# An antibody Fv against the L-rhamnose operon regulatory protein

A histidine at the end of a helix stood out in this site, because both antibody chains reached it in the starting design. It belongs to the L-rhamnose operon regulatory protein of Enterobacteriaceae, and the target sequence may represent just one domain of that protein.

Target: MPWRINFLSLRTLHRQLKQQTGLTPQRYLNRLRLMKARHLLRHSEASVTDIAYRCGFSDSNHFSTLFRREFNWSPRDIRQGRDGFLQ

Starting Fv: VH: EVQLVESGGGLVQPGRSLRLSCTASGFTFSRHTMSWVRQAPGKGLEWVAEIRSKSRKYHTEYAESVKGRFTISRDDSKSIVYLQMNSLRTEDTALYYCTRLELSDDGENGTIAFVLDVWGKGTTVTVSS VL: DIQMTQSPSSVSASVGDRVTITCRASQSILDDLNWYQQKPGKAPKLLIYAASILQSGVPSRFSGSGSGTDFTLTISSLQPEDFASYFCQQSLLYPATFGGGTKVEME

Computed backbone of the complex, before any changes:
């Protein structure tokens, strides 16, 4: 119940998020950050490194590893439209 | 001064077509994604369509409610974005705004976000019998 | 699609009042929430982006807060020029969706 978080412990909120999404809060947050990064790669000219830092990743190489794990494409592949998005 | 000026609105019967134009000035038009946003009378804002720059291969996106009926296009040499509206319906009645998509950057906080930072004054499309 | 639920739909207020408008997303949108002001008969104008960052030229009486799903626009002391409609917009995913709007009107 996200709209009731003021009445729940942090432990309880973490459990509810895991049950709803199958992810811990940190992994859920990283997934959203990676989705934002993909959006930026598709729709802007910002560099991969800049996007990584602007999306809250401290290391662009770690970002690329997580990105590839999440989407099965590298950031460069997405920028270039190799996933078929920019066709 | 950055400006967007829409034209081409009017009163049309359902099933007819209109072509909207938006003339841009005061910025490097060819580098920006351009969008159309509409507002039905007494209603909120609805994103309609966008067209990206040449470097993003003029990729287009459409709201589901207009997909297949509306076509967004641009002429970078004239700094104009178009919205071809076919098979118009009464629910397409709205004030149509041309907007510029910009990537805002705070610098200090490291924040980056897409915004619609420039809007025209809109052109009215009324679809009724 | 990410639904943006904005409340209240309208508020009657007097000059000098503190006005609070809320916006809720159907899923987390991080901080990717923009606020626009629309005065009667005019085009919308960007006020706040990334939930809390004021656009250049926007008075400091406007502030934004929140992250994830729950966001708030606050006008600390309402001025005559602030009677307008206000819209939130998420910009994390396509389609970029707007809230239904909040009309701030003089009592």
């Amino acid at each position: 119940m996200p709209w009731r978080i003021n009445f729940l412990s942090l432990r309880t909120l973490h459990r509810q998020l895991k049950q709803q999404t199958g992810l811990t809060p940190q992994r859920y947050l990283n997934r959203l950050r990676l989705m934002k990064a993909r959006h930026l790669l598709r729709h802007s000219e910002a560099s991969v490194t800049d996007i990584a830092y602007r999306c809250g990743f401290s290391d662009s190489n770690h970002f690329s590893t997580l990105f590839r794990r999440e989407f099965n494409w590298s950031p460069r592949d997405i920028r270039q439209g190799r996933d078929g998005f920019l066709q | 001064e950055v400006q967007l000026v829409e034209s081409g609105g009017g009163l049309v019967q359902p099933g007819r077509s209109l072509r909207l134009s938006c003339t841009a000035s005061g910025f490097t038009f060819s580098r920006h994604t351009m969008s159309w946003v509409r507002q039905a009378p007494g209603k909120g804002l609805e994103w309609v369509a966008e067209i990206r720059s040449k470097s993003r291969k003029y990729h287009t996106e459409y709201a589901e409610s207009v997909k297949g009926r509306f076509t967004i296009s641009r002429d970078d040499s004239k700094s104009i974005v178009y919205l071809q509206m076919n098979s118009l319906r009464t629910e397409d009645t709205a004030l149509y705004y041309c907007t510029r998509l910009e990537l805002s950057d705070d610098g200090e906080n490291g924040t980056i976000a897409f915004v619609l930072d420039v809007w025209g004054k809109g052109t009215t499309v009324t679809v009724s019998s | 699609d990410i639904q943006m639920t904005q409340s209240p739909s309208s508020v009657s207020a007097s000059v000098g009042d503190r006005v609070t408008i809320t916006c809720r997303a159907s899923q987390s949108i991080l901080d990717d929430l923009n606020w626009y002001q629309q005065k009667p008969g005019k085009a919308p104008k960007l006020l706040i982006y990334a939930a809390s960052i004021l656009q250049s030229g926007v008075p400091s009486r406007f502030s934004g807060s929140g992250s994830g799903t729950d966001f708030t626009l606050t006008i600390s002391s309402l001025q005559p020029e602030d009677f307008a409609s206000y819209f939130c917009q998420q910009s994390l995913l396509y389609p970029a969706t707007f809230g239904g709007g909040t009309k701030v009107e003089m009592e």

All structures and binding changes described here were predicted by computation, and none was observed in an experiment. Binder residues carry H: for the heavy chain or L: for the light chain, numbered sequentially along each chain rather than by an antibody scheme. Residues without a prefix, such as that histidine, H43, are the target's.

At the start, the light chain lay along the helical stretch from Y28 to H43. CDR-H3 covered H39, L40 and H43 and reached R54, while CDR-H2 met H43, E45 and the target's C-terminal region. Each step made one replacement in the baseline, the best design up to that point.

Step 1. L:Y94N was predicted to give a better binder. The tyrosine in CDR-L3 had rested against both H39 and H43. Asparagine kept only the H39 contact, and H:R56 came to lie against H43. A smaller side chain here may have left the heavy chain more room around that histidine. The replacement entered the baseline.

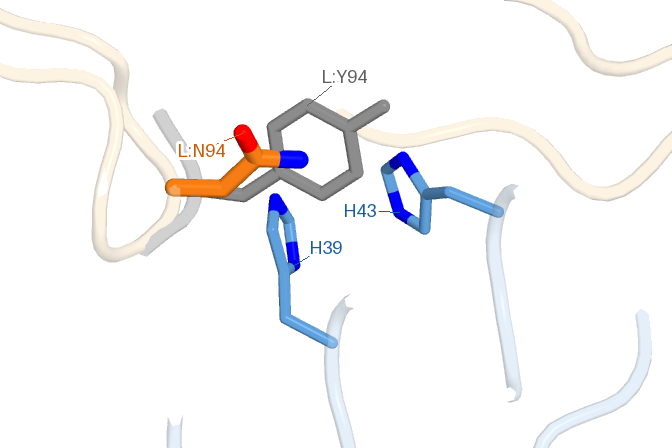
L:Y94N beside target H39 and H43, with the old side chain in gray, the new one in orange and target residues in blue. Here and below, any dashes link polar atoms that lie close in one sampled model; the text counts only contacts that most of the models share.

Step 2. With H:K57V swapped in, the Fv was modelled to bind much like the baseline. Lysine and valine at this CDR-H2 position both leaned on L86, so that contact apparently needed neither a long side chain nor a positive charge. The lysine stayed.

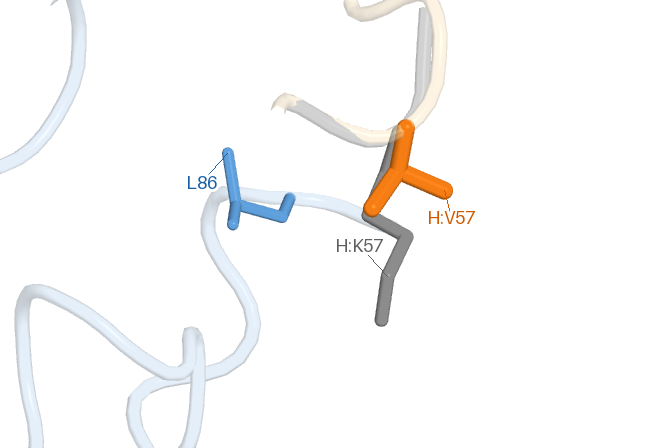
H:K57V beside target L86.

Step 3. The computed verdict on L:L30S was strongly detrimental. The CDR-L1 leucine had nestled against L32, R33 and K36, where a target leucine and the hydrocarbon stems of two basic residues offered a nonpolar surface. The serine variant could not be placed reliably on the target, so its contacts were unknown. A small polar side chain was presumably a poor substitute on that surface, and leucine was retained.

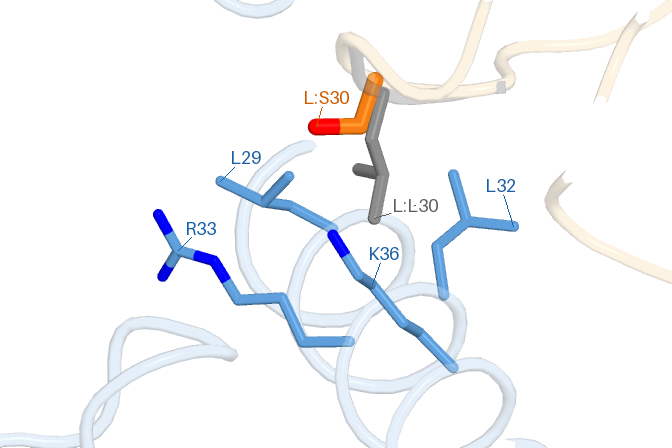
L:L30S, laid onto the earlier design's pose, with target L29, L32, R33 and K36.

Step 4. If tested, L:L93D was expected to come out ahead of the baseline. Aspartate preserved the leucine's contact with M35 and added a salt bridge from CDR-L3 to R38. The heavy chain adjusted too: H:T33 settled against H43 and took over hydrogen bonding to it from H:R52, which now sat near the like-charged R42. H:R56 lost its contacts with H43 and the R79 backbone. The gain could therefore have come from removing leucine or from this rearrangement, and need not have depended on the new charge. L:L93D was carried forward.

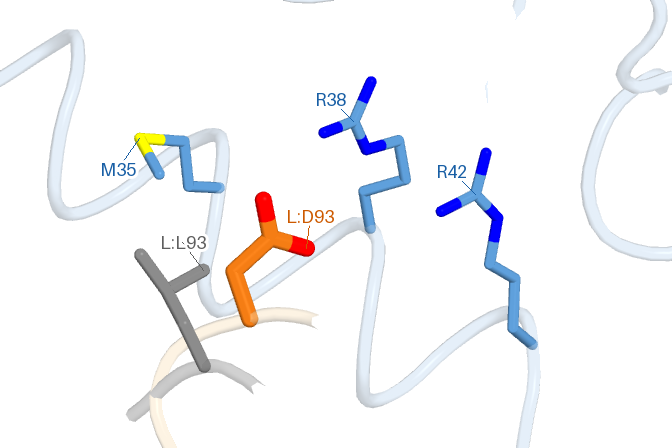
L:L93D with target M35, R38 and R42.

Step 5. H:S55D was predicted to make a worse binder. The CDR-H2 serine had formed a hydrogen bond with E45, whereas aspartate put a negative charge beside that glutamate. Repulsion in place of a hydrogen bond was the likely cost, and H:T33 also lost its hold on H43. The baseline kept serine.

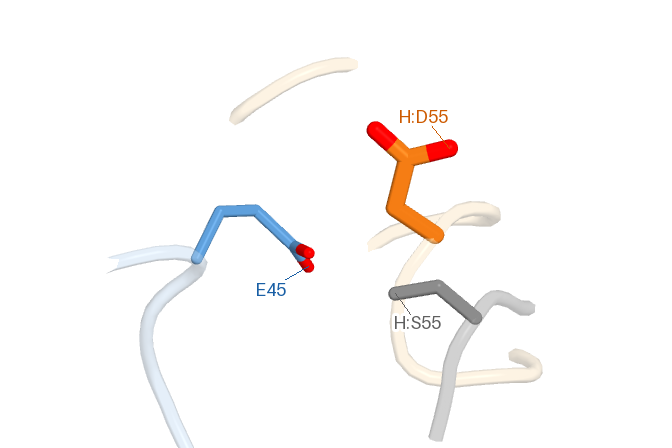
H:S55D beside target E45.

Step 6. Swapping in H:L101Y left the Fv with weaker predicted binding. The CDR-H3 leucine had sat against H43, and tyrosine reached both H43 and H39. The contacts alone did not explain the loss, though a rigid ring with a polar tip may have suited this space less well than an aliphatic side chain. The replacement was dropped.

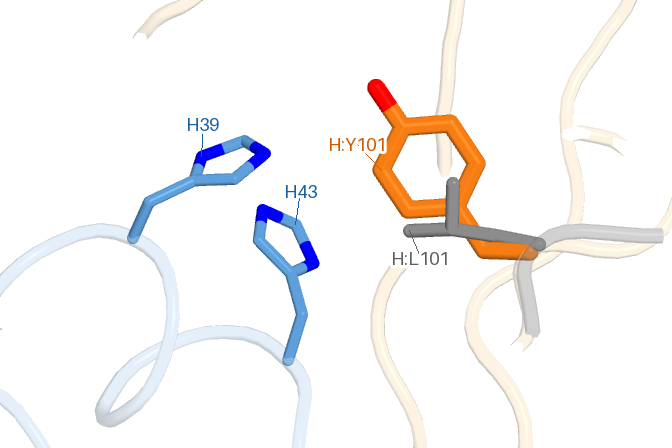
H:L101Y with target H39 and H43.

Step 7. H:K57S was assessed as inconsequential for predicted binding. In this baseline the lysine only grazed Q80 and G81, and serine only grazed Q80. A salt bridge between H:R52 and D83 disappeared without evident cost. Neither side chain seemed to contribute much, and the baseline was unchanged.

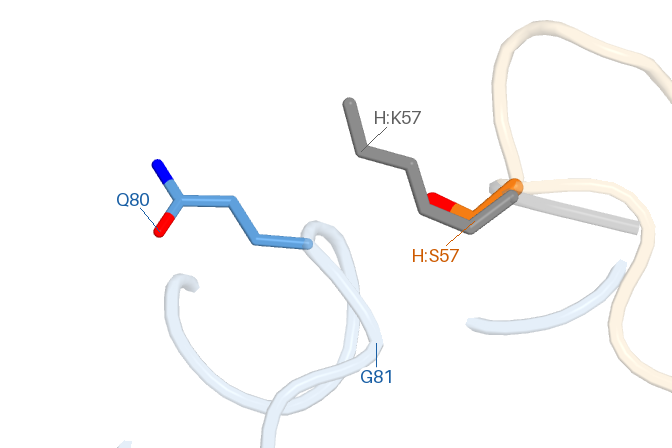
H:K57S near target Q80 and G81.

Step 8. In a test, L:Q27T was expected to finish level with the baseline. The CDR-L1 glutamine had brushed Y28, L32 and M35. Threonine made a hydrogen bond to Y28, while the bridge from H:R52 to D83 was again lost. A new hydrogen bond often earns little because both partners must give up water to form it, which may have applied here. Glutamine stayed.

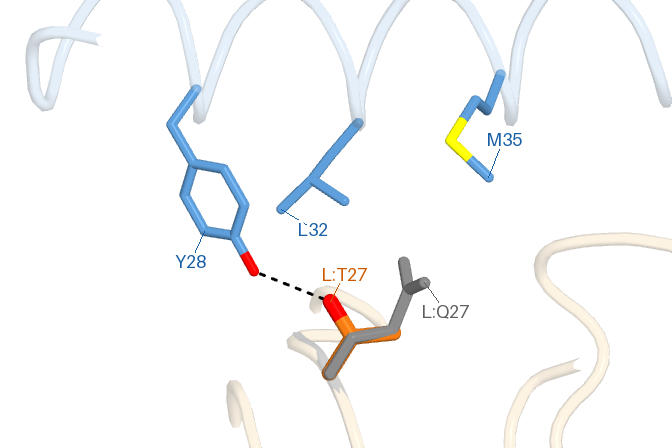
L:Q27T with target Y28, L32 and M35.

Step 9. H:T33S gave what was predicted to be a worse binder. The CDR-H1 threonine had both pressed against H43 and hydrogen-bonded to it, but serine scarcely reached it. CDR-H2 traded several contacts, with H:R52 regaining a hydrogen bond to H43 and losing D83. Since serine kept the hydroxyl, threonine's methyl group probably supplied packing and helped aim the hydrogen bond. Threonine was retained.

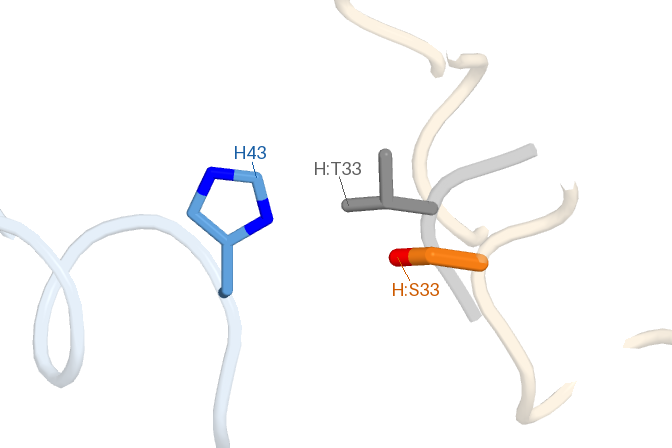
H:T33S beside target H43.

Step 10. With H:G110L in place, the Fv ended up a far weaker binder in the prediction. The backbone of this CDR-H3 glycine had hydrogen-bonded to R54, which leucine merely skimmed. The salt bridges from H:R52 to D83 and from L:D31 to K36 also went, as did the bond from H:R56 to the S44 backbone. Glycine can adopt backbone angles that strain other residues, and the loop may have needed that freedom. It stayed in the baseline.

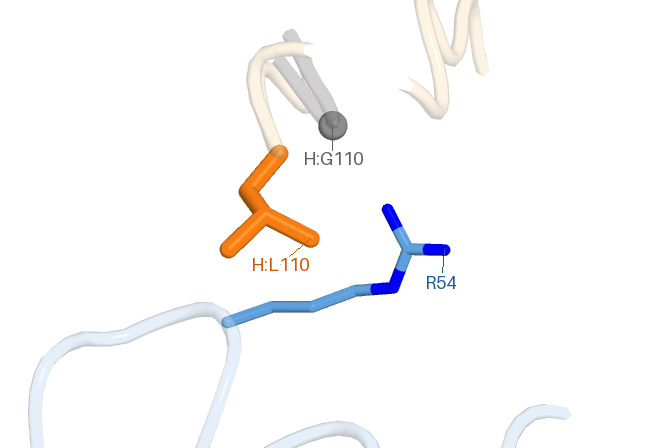
H:G110L beside target R54.

Step 11. For H:L101H, the modelled verdict was severely detrimental. Where leucine had lain against H43, histidine found no lasting contact with the target. H:T33 also let go of H43, and new contacts from CDR-H2 did not compensate. Together with the tyrosine result, this suggested that the position suited an aliphatic side chain better than a ring bearing polar groups. Leucine was kept.

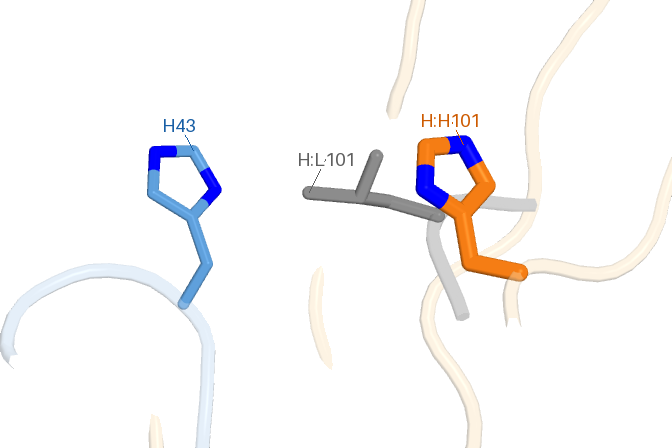
H:L101H beside target H43.

Step 12. H:F114L was expected to outperform the baseline if tested. Leucine at this CDR-H3 position touched the same residues as phenylalanine: H39, L40 and H43. Around it, H:L103 moved from L40 to S44, H:K57 met G81, and H:R56 bonded to the R79 backbone. The hydrogen bonds from H:S55 to E45 and from the H:I112 backbone to K36 were lost. The smaller nonpolar side chain may have let the loops seat better, although no single contact accounted for the gain. H:F114L joined the baseline.

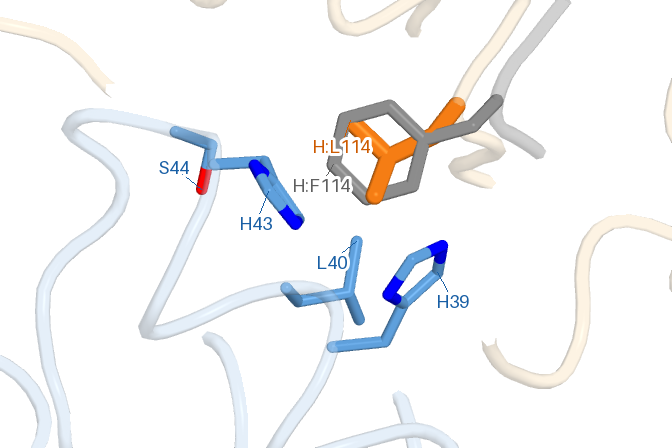
H:F114L with target H39, L40, H43 and S44.

Step 13. H:T111S was predicted to be a neutral change. Both side chains made only glancing contact with R54 from CDR-H3, so the methyl group appeared to have little to do here. The H:I112 backbone recovered its hydrogen bond to K36 with no clear benefit, and the replacement was not adopted.

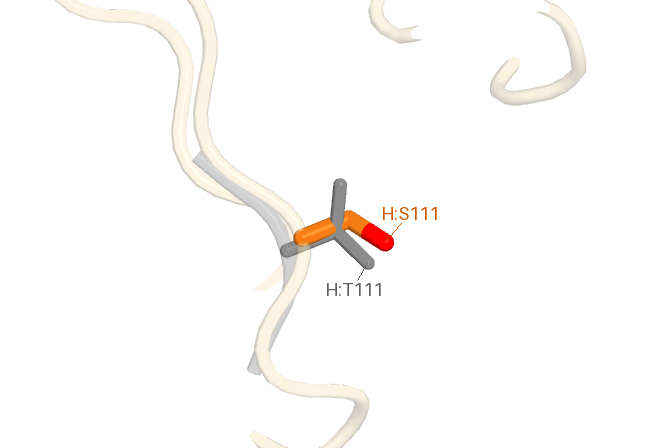
H:T111S, with no target residue close enough to be drawn.

Step 14. Swapping in L:D93M left computed binding about where it had been. Methionine kept the contact with M35 but gave up the salt bridge to R38, and the neighboring L:L92 slipped off M35. The bridge thus looked dispensable, perhaps because its attraction was offset by the cost of taking two charges out of water. Aspartate remained.

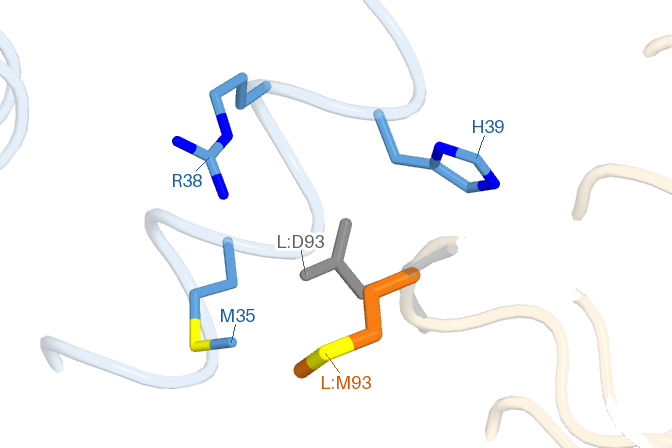
L:D93M with target M35, R38 and H39.

Step 15. The prediction judged H:R56F detrimental. This CDR-H2 arginine had formed a salt bridge with E45 and hydrogen bonds to the backbones of L41, S44 and R79. Phenylalanine preserved the packing against R42 and R79 but could make none of those polar bonds. Their loss apparently outweighed both the removal of a positive charge near R79 and a new bridge from H:R31 to E45. Arginine was retained.

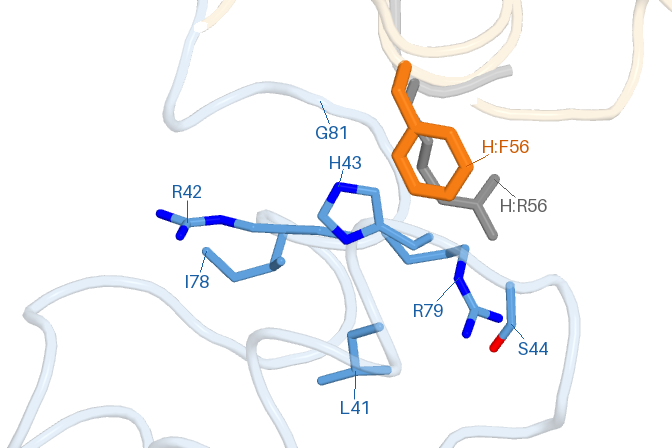
H:R56F with target L41, R42, H43, S44, I78, R79 and G81.

Step 16. If tested, L:D31G was expected to match the baseline. The CDR-L1 aspartate had paired with K36, whereas glycine made no persistent contact, and L:L92 lost touch with M35. L:D32 also formed a salt bridge with K36, which may have made a second acid redundant. The baseline stood.

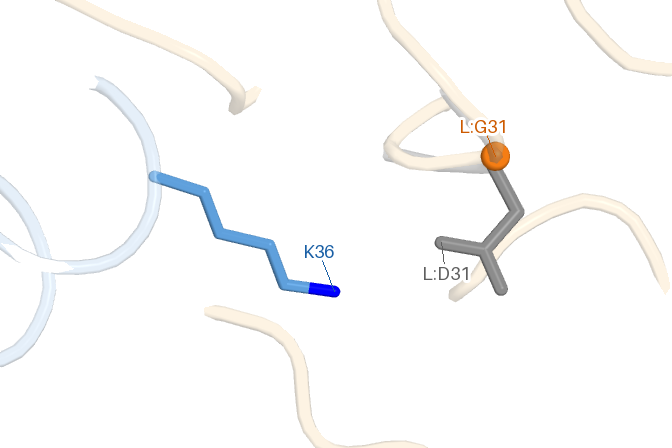
L:D31G beside target K36.

Step 17. L:L92Q was predicted to give a much worse binder. The CDR-L3 leucine had lain across M35 and K36. With glutamine those contacts gave way to a backbone hydrogen bond to H39, and the Fv shifted on the target. H:T33 and H:E50 lost their bonds to H43, while H:T33 and the H:S53 backbone found E45. The nonpolar contact had probably helped hold both chains in register, and leucine stayed.

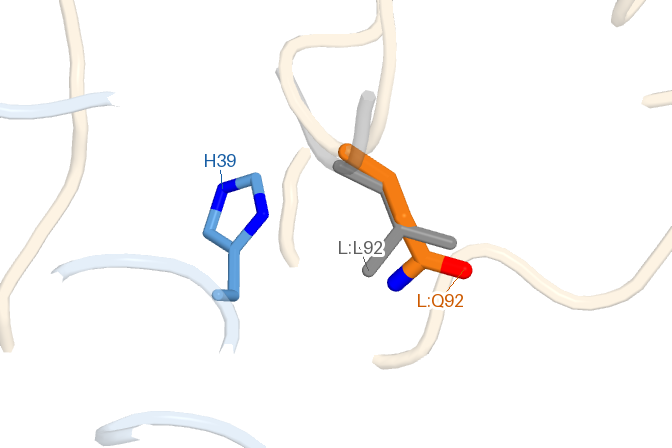
L:L92Q with target H39, the old binder laid onto the new pose.

Step 18. With L:D93S swapped in, the Fv was modelled to bind about as well as the baseline. Aspartate had touched M35 and paired with R38, while serine only brushed M35 and H39. Acidic, nonpolar and small polar side chains had now fared alike here, suggesting that the gain in step 4 owed more to removing leucine than to adding a salt bridge. Aspartate was kept.

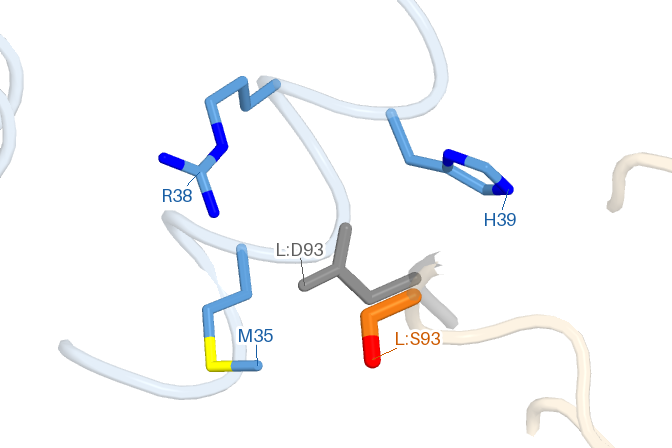
L:D93S with target M35, R38 and H39.

The best design overall was the baseline set in step 12, L:Y94N/L:L93D/H:F114L. It was predicted to bind far better than the start, and its interface was modelled with confidence.

Final Fv: VH: EVQLVESGGGLVQPGRSLRLSCTASGFTFSRHTMSWVRQAPGKGLEWVAEIRSKSRKYHTEYAESVKGRFTISRDDSKSIVYLQMNSLRTEDTALYYCTRLELSDDGENGTIALVLDVWGKGTTVTVSS VL: DIQMTQSPSSVSASVGDRVTITCRASQSILDDLNWYQQKPGKAPKLLIYAASILQSGVPSRFSGSGSGTDFTLTISSLQPEDFASYFCQQSLDNPATFGGGTKVEME

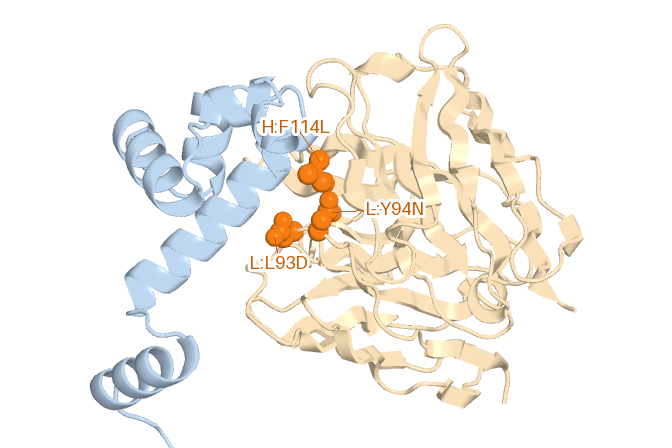
The whole final complex, with the target in pale blue, the binder in pale orange and the side chains of L:Y94N/L:L93D/H:F114L as orange spheres.

The predictions favored a binder that laid nonpolar side chains along the target's helical stretch. Leucines L:L30 and L:L92 covered the surface from L32 to K36, and a polar replacement at either was very costly. Around H39, L40 and H43, moderate size did better than aromatic bulk, with leucine preferred at H:101 and H:114 and asparagine over tyrosine at L:94. H43 was also better served by threonine than by serine at H:33.

Beyond the helix, the predictions favored glycine at H:110 next to R54, and arginine at H:56 to engage E45 and the nearby backbone. H:57, H:111, L:27 and L:31 tolerated the replacements tried, and L:93 did about equally well with aspartate, methionine or serine. The changes to avoid, on this computed evidence, were polar residues in place of L:L30 or L:L92, rings crowding H43, a bulky side chain at H:110, loss of the H:R56 polar bonds, and an acid at H:55 facing E45.